Scientist: The site on this toxin from Alphaproteobacteria mixes arginines with aromatic rings and small residues, spread over helices, strands and loops. How does a binder satisfy the charges while covering the nonpolar surface between them? The starting point is a 73-residue helical minibinder.

Target: MRLRLSREAAHDIDEIARYTEQRWGKAARQRYLGQIKERLKALLENPELGPVREDIRPGTRSLTAGRHVVFYRLASDAVEIIRILHHAMDVQRRIEPAEEEEKS

Starting binder: MDEELLNANYDEMTQAQLSEVFDAGADLAFRAGLSEEEVAEFMDELDDAMREGDRARLKRLYREMYERARAAQ

Co-folded model of the target and the binder:
Amino acid sequence: MRLRLSREAAHDIDEIARYTEQRWGKAARQRYLGQIKERLKALLENPELGPVREDIRPGTRSLTAGRHVVFYRLASDAVEIIRILHHAMDVQRRIEPAEEEEKS
Amino acid sequence: MDEELLNANYDEMTQAQLSEVFDAGADLAFRAGLSEEEVAEFMDELDDAMREGDRARLKRLYREMYERARAAQ
């Protein structure tokens, strides 16, 4: 089982890193990204760690990582990270179905 | 200072509101003149409280930092 980041999830991580460093400094960024990384590592060890979130999208699971929620799905050979969003964000809007992706 | 968060009922907060407490607490630590390492360590404690659902600890951590920030003025 391997870990795959979507392009959006990779961008989410970069944005988290920039925001955290700008607001609270480099040490805070380094430690917080480390926490996120450790939560993602835990998913590789136990892919069903996060509860299913059918209310958001079929097959989607969520896992809390500090102030953020990791949204992911299980593929046959991978844990696919879809998004990493702050708790306060409008999750349904940001994890919209494929027709939203087609419009962009 | 955000005195509203000192006296709020944390048991009734949504996750979004708890995240606001986290941010406000981290802001207090940064503005109170703590070193970058001390800010990061405090943020780790806030994260642990959030992950464990320990709202009483989150409230205590916020109050302690609020008082520390005031004392540094």

Colleague: We can compare each variant with the parent sequence, meaning the best design up to that point. All the structures and effects come from a prediction model, not from measurement, and real binding may differ.

Scientist: Binder A40, on helix 3, rests against target A27, A28 and R31. What does A40T do?

Colleague: It ranks worse, and the model cannot place the variant reliably. Threonine branches close to the backbone, so it may be awkward where the two helices approach each other.

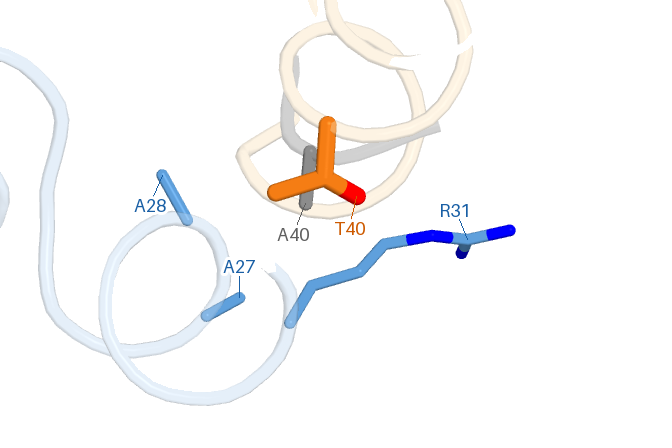
The binder's A40T substitution beside target A27, A28 and R31, with the old side chain gray, the new one orange and target residues blue. Throughout, dashed lines are the polar contacts of just the one model drawn; the description keeps to bonds found in a majority of the models.

Scientist: Binder A26 touches target W24, and binder E36 lies against target G25. What about A26L with E36G?

Colleague: That pair is predicted to bind far more weakly, with no dependable pose. Leucine might crowd the tryptophan, or glycine might loosen helix 3, but their effects cannot be separated.

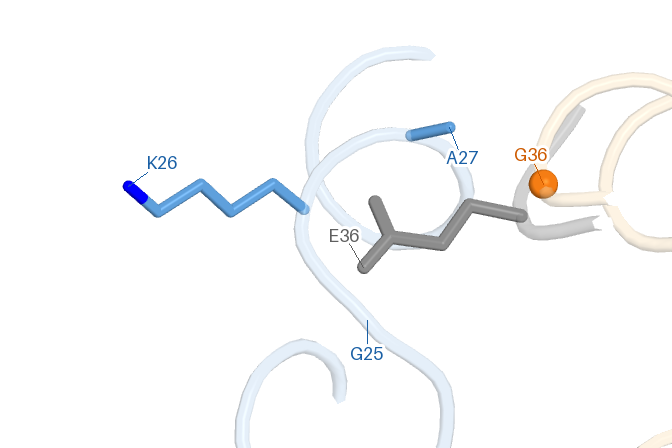
E36G near target G25, K26 and A27, with the variant overlaid on the parent's pose.

Scientist: Suppose we combine Q15R and D47S. Binder Q15 touches target H87, while D47 lies against target Q35 and hydrogen bonds to it.

Colleague: The variant is far inferior by the score, and its placement is uncertain. Both substitutions make the binder less negative, which plausibly suits an arginine-rich site poorly.

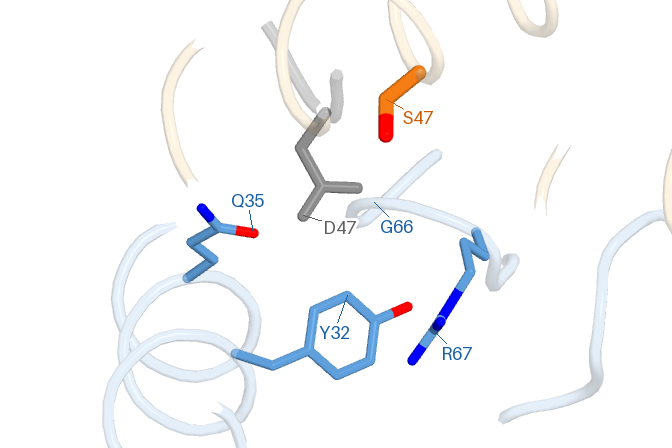
D47S among target Y32, Q35, G66 and R67.

Scientist: On helix 2, binder A16 meets target A88 and binder F22 leans on target R67. How do A16L and F22L fare together?

Colleague: They are expected to hurt. No trustworthy arrangement emerges, so I can only suggest excess bulk at position 16, or the loss of a flat ring beside the arginine.

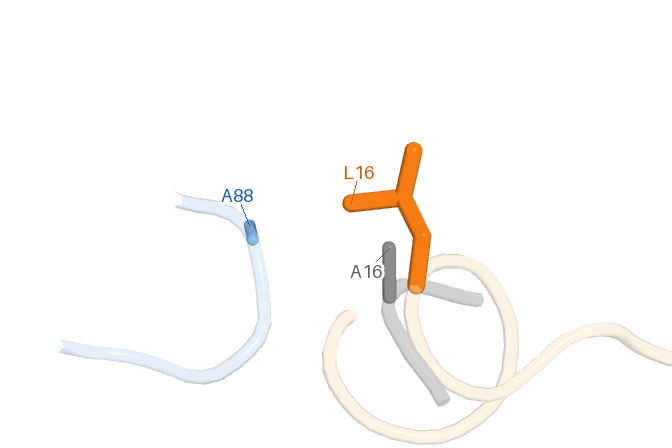
A16L next to target A88.

Scientist: Binder F30 contacts target W24, and A40 sits against target A27, A28 and R31. What happens with F30Y and A40H?

Colleague: This ranks much worse, and the model settles on no clear complex. Histidine could be too large for the space alanine occupies, although the tyrosine's hydroxyl may contribute.

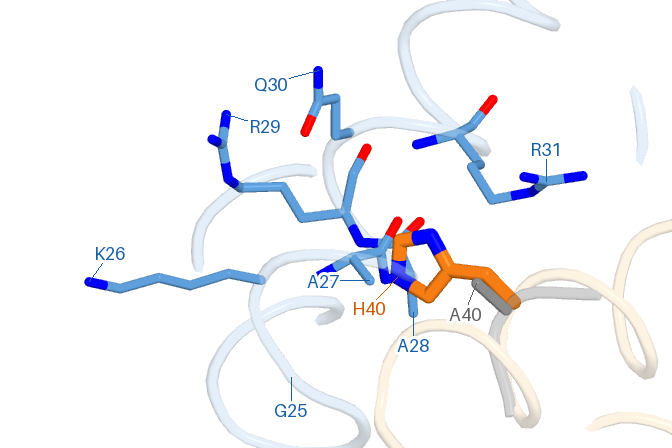
A40H along target residues G25 to R31, with the variant superimposed on the parent's pose.

Scientist: And A40G alone, removing the methyl group that faces those same three target residues?

Colleague: It is predicted to bind more weakly, again without a reliable pose. Glycine offers less packing surface and favors helices less. Taken with threonine, this suggests that alanine is about the size the position accommodates.

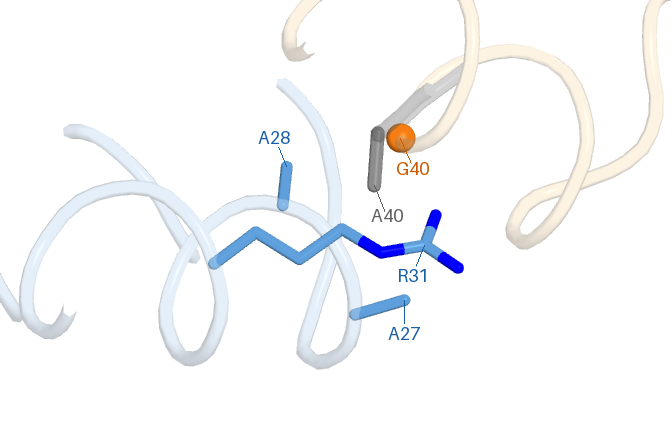
A40G opposite target A27, A28 and R31.

Scientist: Consider F30V with R51N. Binder F30 lies on target W24, whereas R51 has no consistent partner on the target.

Colleague: The modelled interface improves greatly, and this becomes the parent sequence. V30 only grazes target W24, while N51 contacts target R39 and hydrogen bonds to the backbone of target G66. Binder E41 gains a salt bridge to target R31, binder D44 packs against that arginine, and binder M50 reaches target G66. Removing a positive charge near target R39, or a bulky ring near target W24, may let helix 3 settle closer. Neither substitution can take the credit alone.

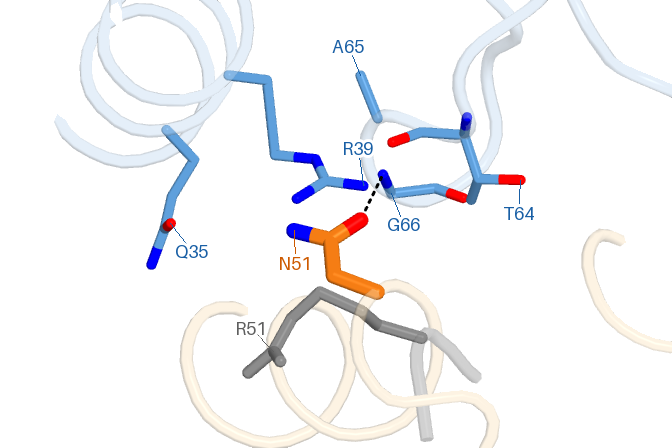
R51N with target Q35, R39, T64, A65 and G66.

Scientist: In that parent, binder M43 nestles against target W24 and A28. What does M43R give?

Colleague: A large drop in predicted binding. The arginine still touches target W24 but sits near the like charge of target R67. The binder also loses E41's salt bridge and the packing of M50 and N51. Repulsion probably disturbs a spot that suits a flexible, nonpolar chain.

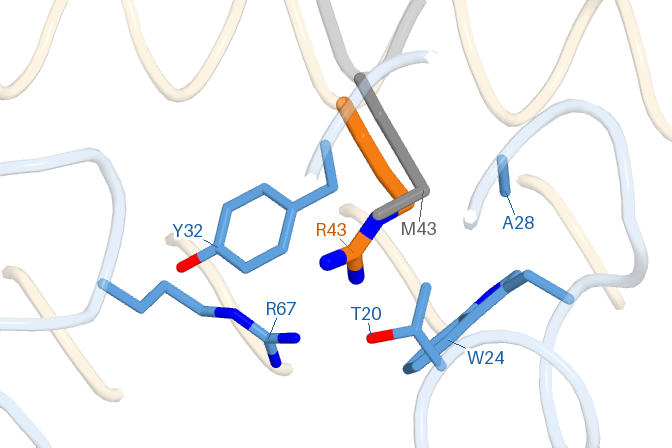
M43R surrounded by target T20, W24, A28, Y32 and R67.

Scientist: What about A16W with N51R? Binder A16 touches target A88, and N51 engages target R39 and G66.

Colleague: By the score, it is much inferior. W16 still meets target A88, but R51 finds no lasting contact. Binder Q15 and S19 leave target H87, although V30 and E36 gain contacts around target W24 to K26. Losing the asparagine's hydrogen bond may matter, and the tryptophan may also shift helix 2.

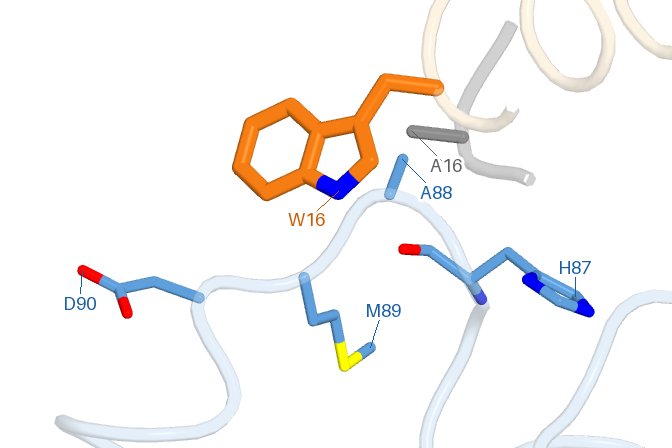
A16W beside target H87, A88, M89 and D90.

Scientist: Binder E36 now only brushes target G25, K26 and A27, and D47 rests on target Y32 and Q35. How does E36Q with D47Y compare?

Colleague: It ranks far worse, with no placement firm enough to read contacts from. The pair removes two negative charges, and tyrosine may struggle to fit its hydroxyl, but the cause remains unclear.

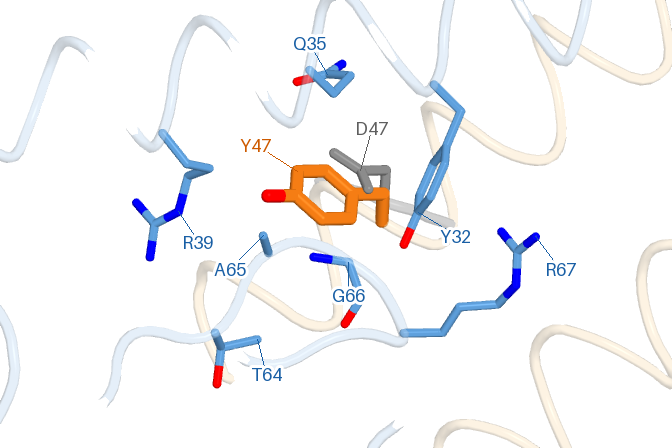
D47Y near target Y32, Q35, R39 and T64 to R67, with the variant laid over the parent's pose.

Scientist: Binder D27 forms a salt bridge with target R23 and a hydrogen bond to target W24, while M43 contacts target W24 and A28. What follows from D27Q and M43I?

Colleague: The modelled interface deteriorates sharply. Q27 merely touches target R23, with both polar bonds gone, and I43 keeps target W24 but misses A28. Binder D47 gains a hydrogen bond to the backbone of target G66, apparently too little compensation. Lost charge and shorter reach are both plausible causes.

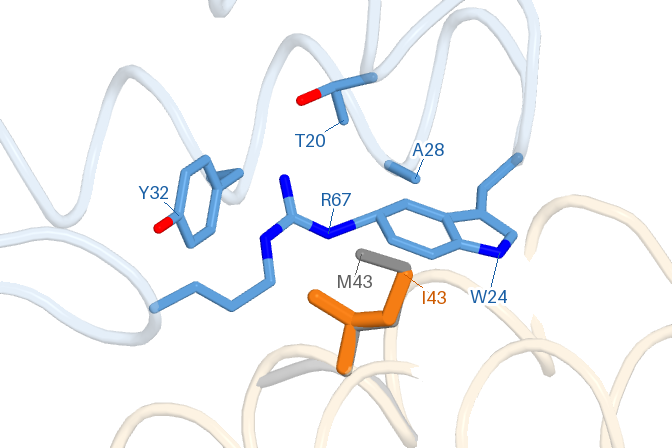
M43I among target T20, W24, A28, Y32 and R67.

Scientist: Take Q15E alone, where the binder's glutamine lies against target H87.

Colleague: That is expected to hurt. Yet E15 keeps the contact and adds a hydrogen bond to the histidine, and binder D23 gains one to target H86. The contacts don't explain the result, though partly shielding a carboxylate from water could carry a cost.

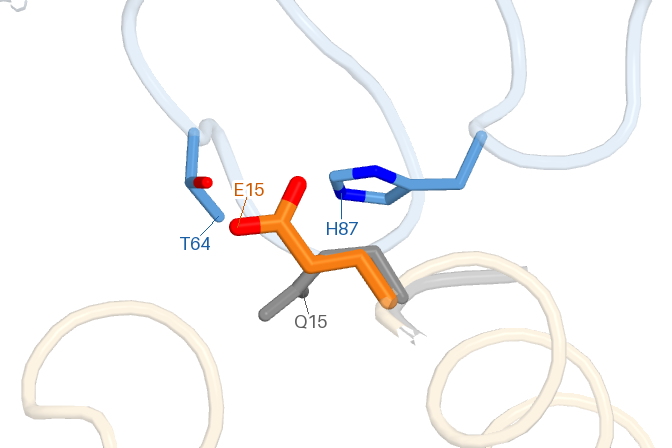
Q15E with target T64 and H87.

Scientist: D27E lengthens the binder's acid that bonds to target R23 and W24. What does one extra methylene do?

Colleague: Predicted binding is weaker. E27 retains the salt bridge but loses the hydrogen bond to target W24, and binder D23 no longer packs against that ring. Aspartate's length seems suited to serving both partners at once, so charge alone appears insufficient.

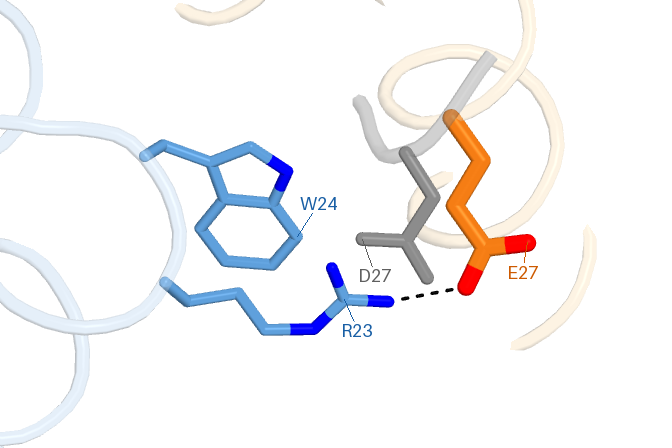
D27E facing target R23 and W24.

Scientist: And D47F, replacing the binder's aspartate against target Y32 and Q35?

Colleague: This variant is predicted to bind more tightly and becomes the parent sequence. F47 touches target Y32, Q35, I36, R39, A65 and G66, and binder F22 now reaches target Y32. A nonpolar side chain probably suits this patch better than an acid. The earlier tyrosine variant differs by a hydroxyl and by E36Q, and either could account for the contrast.

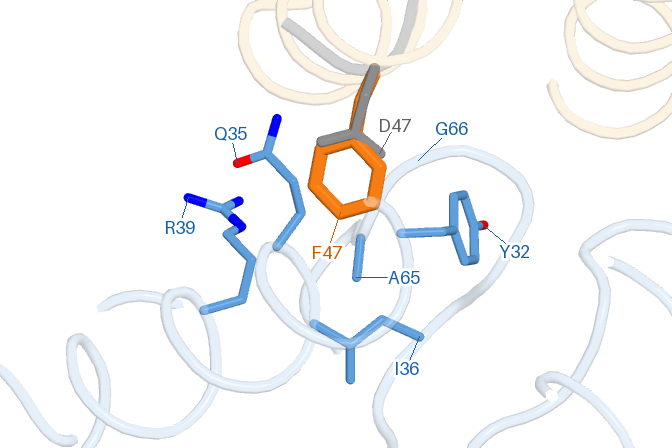
D47F amid target Y32, Q35, I36, R39, A65 and G66.

Scientist: With binder F22 against target Y32 and R67, and E36 skimming target G25 to A27, what do F22W and E36N do?

Colleague: They are expected to hurt considerably, and the binder's position becomes uncertain. The larger indole may not fit beside the tyrosine and arginine, while asparagine is a poorer helix former than glutamate.

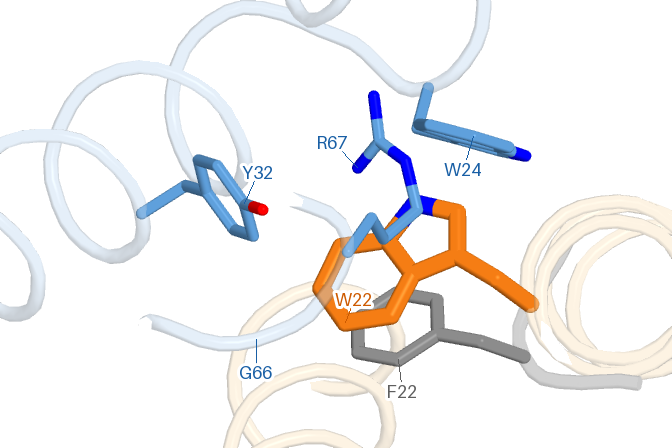
F22W near target W24, Y32, G66 and R67, with the variant aligned to the parent's pose.

Scientist: How about E36Y and A40Y? Binder E36 has only that glancing contact, and A40 faces target A27, A28 and R31.

Colleague: The result is far inferior by the score, with no convincing pose. Crowding at position 40 would agree with the other enlargements there, but E36Y cannot be excluded.

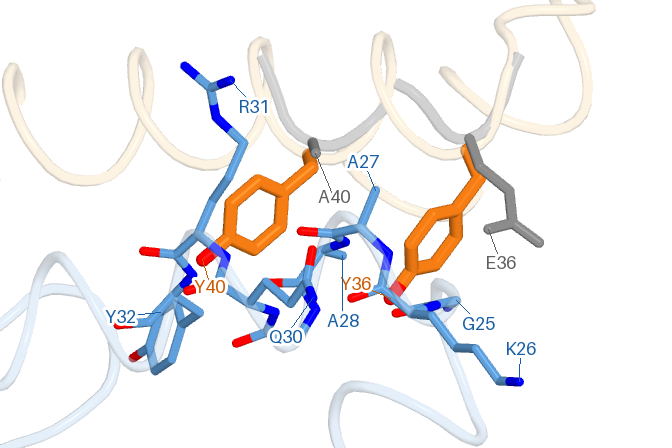
A40Y and E36Y along target G25 to Y32, with the variant placed on the parent's pose.

Scientist: Binder A26 and M43 both touch target W24, and M43 also meets target A28. What comes of A26I with M43Y?

Colleague: It ranks much worse. I26 still contacts target W24, and Y43 touches target T20, W24, A28 and Y32 while hydrogen bonding to target R67. However, binder A40 loses target A28. The added bulk may wedge the helices apart, so more contacts at one residue need not mean a better fit.

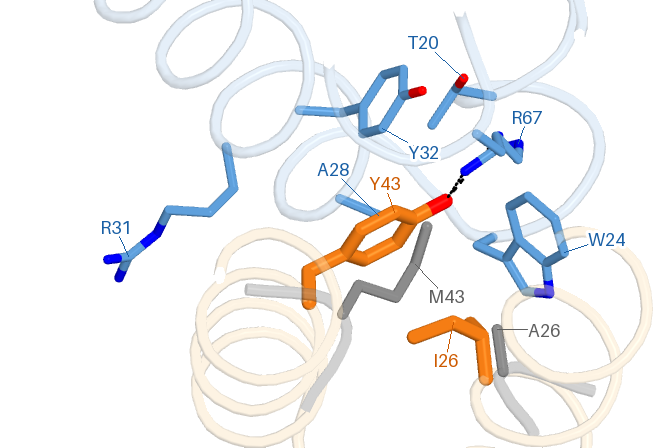
M43Y and A26I with target T20, W24, A28, R31, Y32 and R67.

Scientist: What about F22I and E41Y? Binder F22 lies against target Y32 and R67, and E41 scarcely reaches target R31 in this parent.

Colleague: The modelled interface deteriorates markedly. I22 keeps target R67 but loses Y32, Y41 has no stable partner, and binder M43 slips from target A28. Binder A16 and V30 pick up contacts with target H87 and W24, respectively. The missing ring at 22 or the missing acid near target R31 could be responsible.

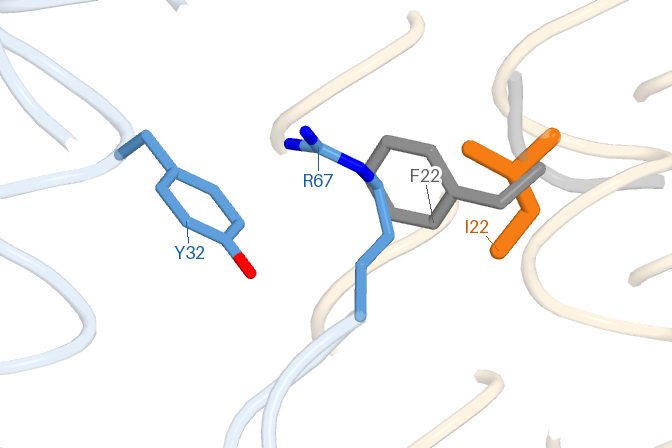
F22I beside target Y32 and R67.

Scientist: Binder Q15 touches target H87, and F47 spans target Y32, Q35, I36, R39, A65 and G66. How do Q15L and F47V fare?

Colleague: The pair is superior by the score, and both substitutions are kept. L15 rests on target H87, V47 covers just target Y32, Q35 and G66, and binder F22 loses target Y32. Those reduced contacts don't explain the gain. Leucine may suit the histidine's face while valine keeps position 47 nonpolar, but one substitution could be masking a cost of the other.

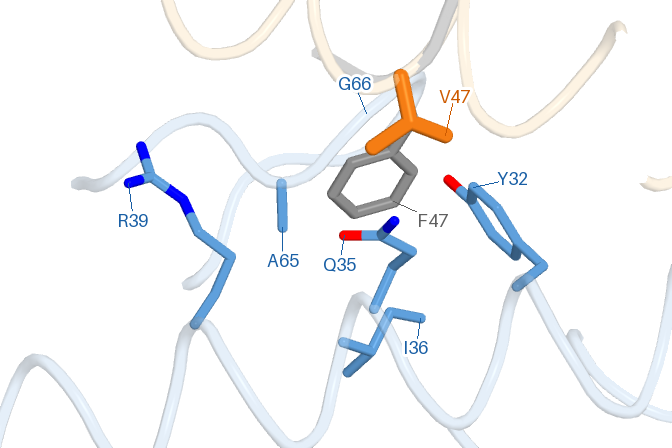
F47V among target Y32, Q35, I36, R39, A65 and G66.

Scientist: Which design comes out best overall?

Colleague: That one. It carries Q15L, F30V, D47V and R51N relative to the start, ranks far better than the start, and has a confidently predicted interface.

Final binder: MDEELLNANYDEMTLAQLSEVFDAGADLAVRAGLSEEEVAEFMDELVDAMNEGDRARLKRLYREMYERARAAQ

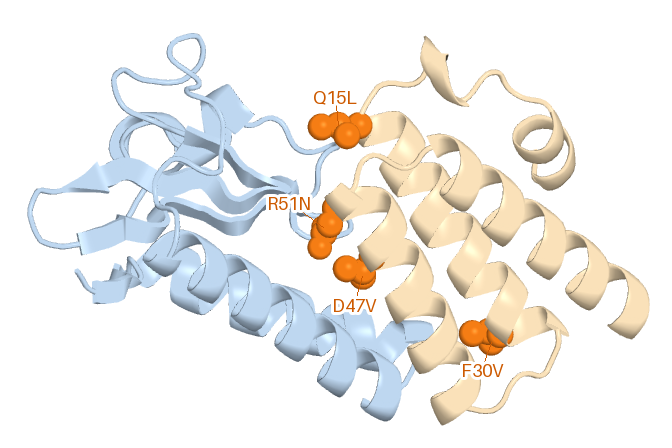
The whole final complex, with the target pale blue, the binder pale orange and the side chains that differ from the start as orange spheres.

Scientist: So what does this target want from a binder?

Colleague: The predictions favor acids placed against its arginines, with closely fitted nonpolar groups between them. Binder D23 pairs with target R23 and R67, and binder D44 with target R31, though neither position is varied here. At binder position 27, aspartate is preferred, engaging both target R23 and W24.

For packing, they favor binder F22 against target R67, a small A26 against target W24, a flexible M43 across target W24 and A28, and alanine at 40, where both glycine and threonine rank worse. Position 47 does best with a nonpolar side chain facing target Y32 and Q35. The best design also has L15 and A16 against target H87 and A88, a compact V30, and a neutral N51 bonded to the backbone of target G66. Support for those four, and for F22 and A26, comes from paired substitutions.

The predictions argue against positive charge at binder position 43, an acid at 15 and a longer acid at 27. Less certainly, because other substitutions accompany them, they also disfavor bulkier side chains at 16, 22 and 26, and rings at 40 or 43.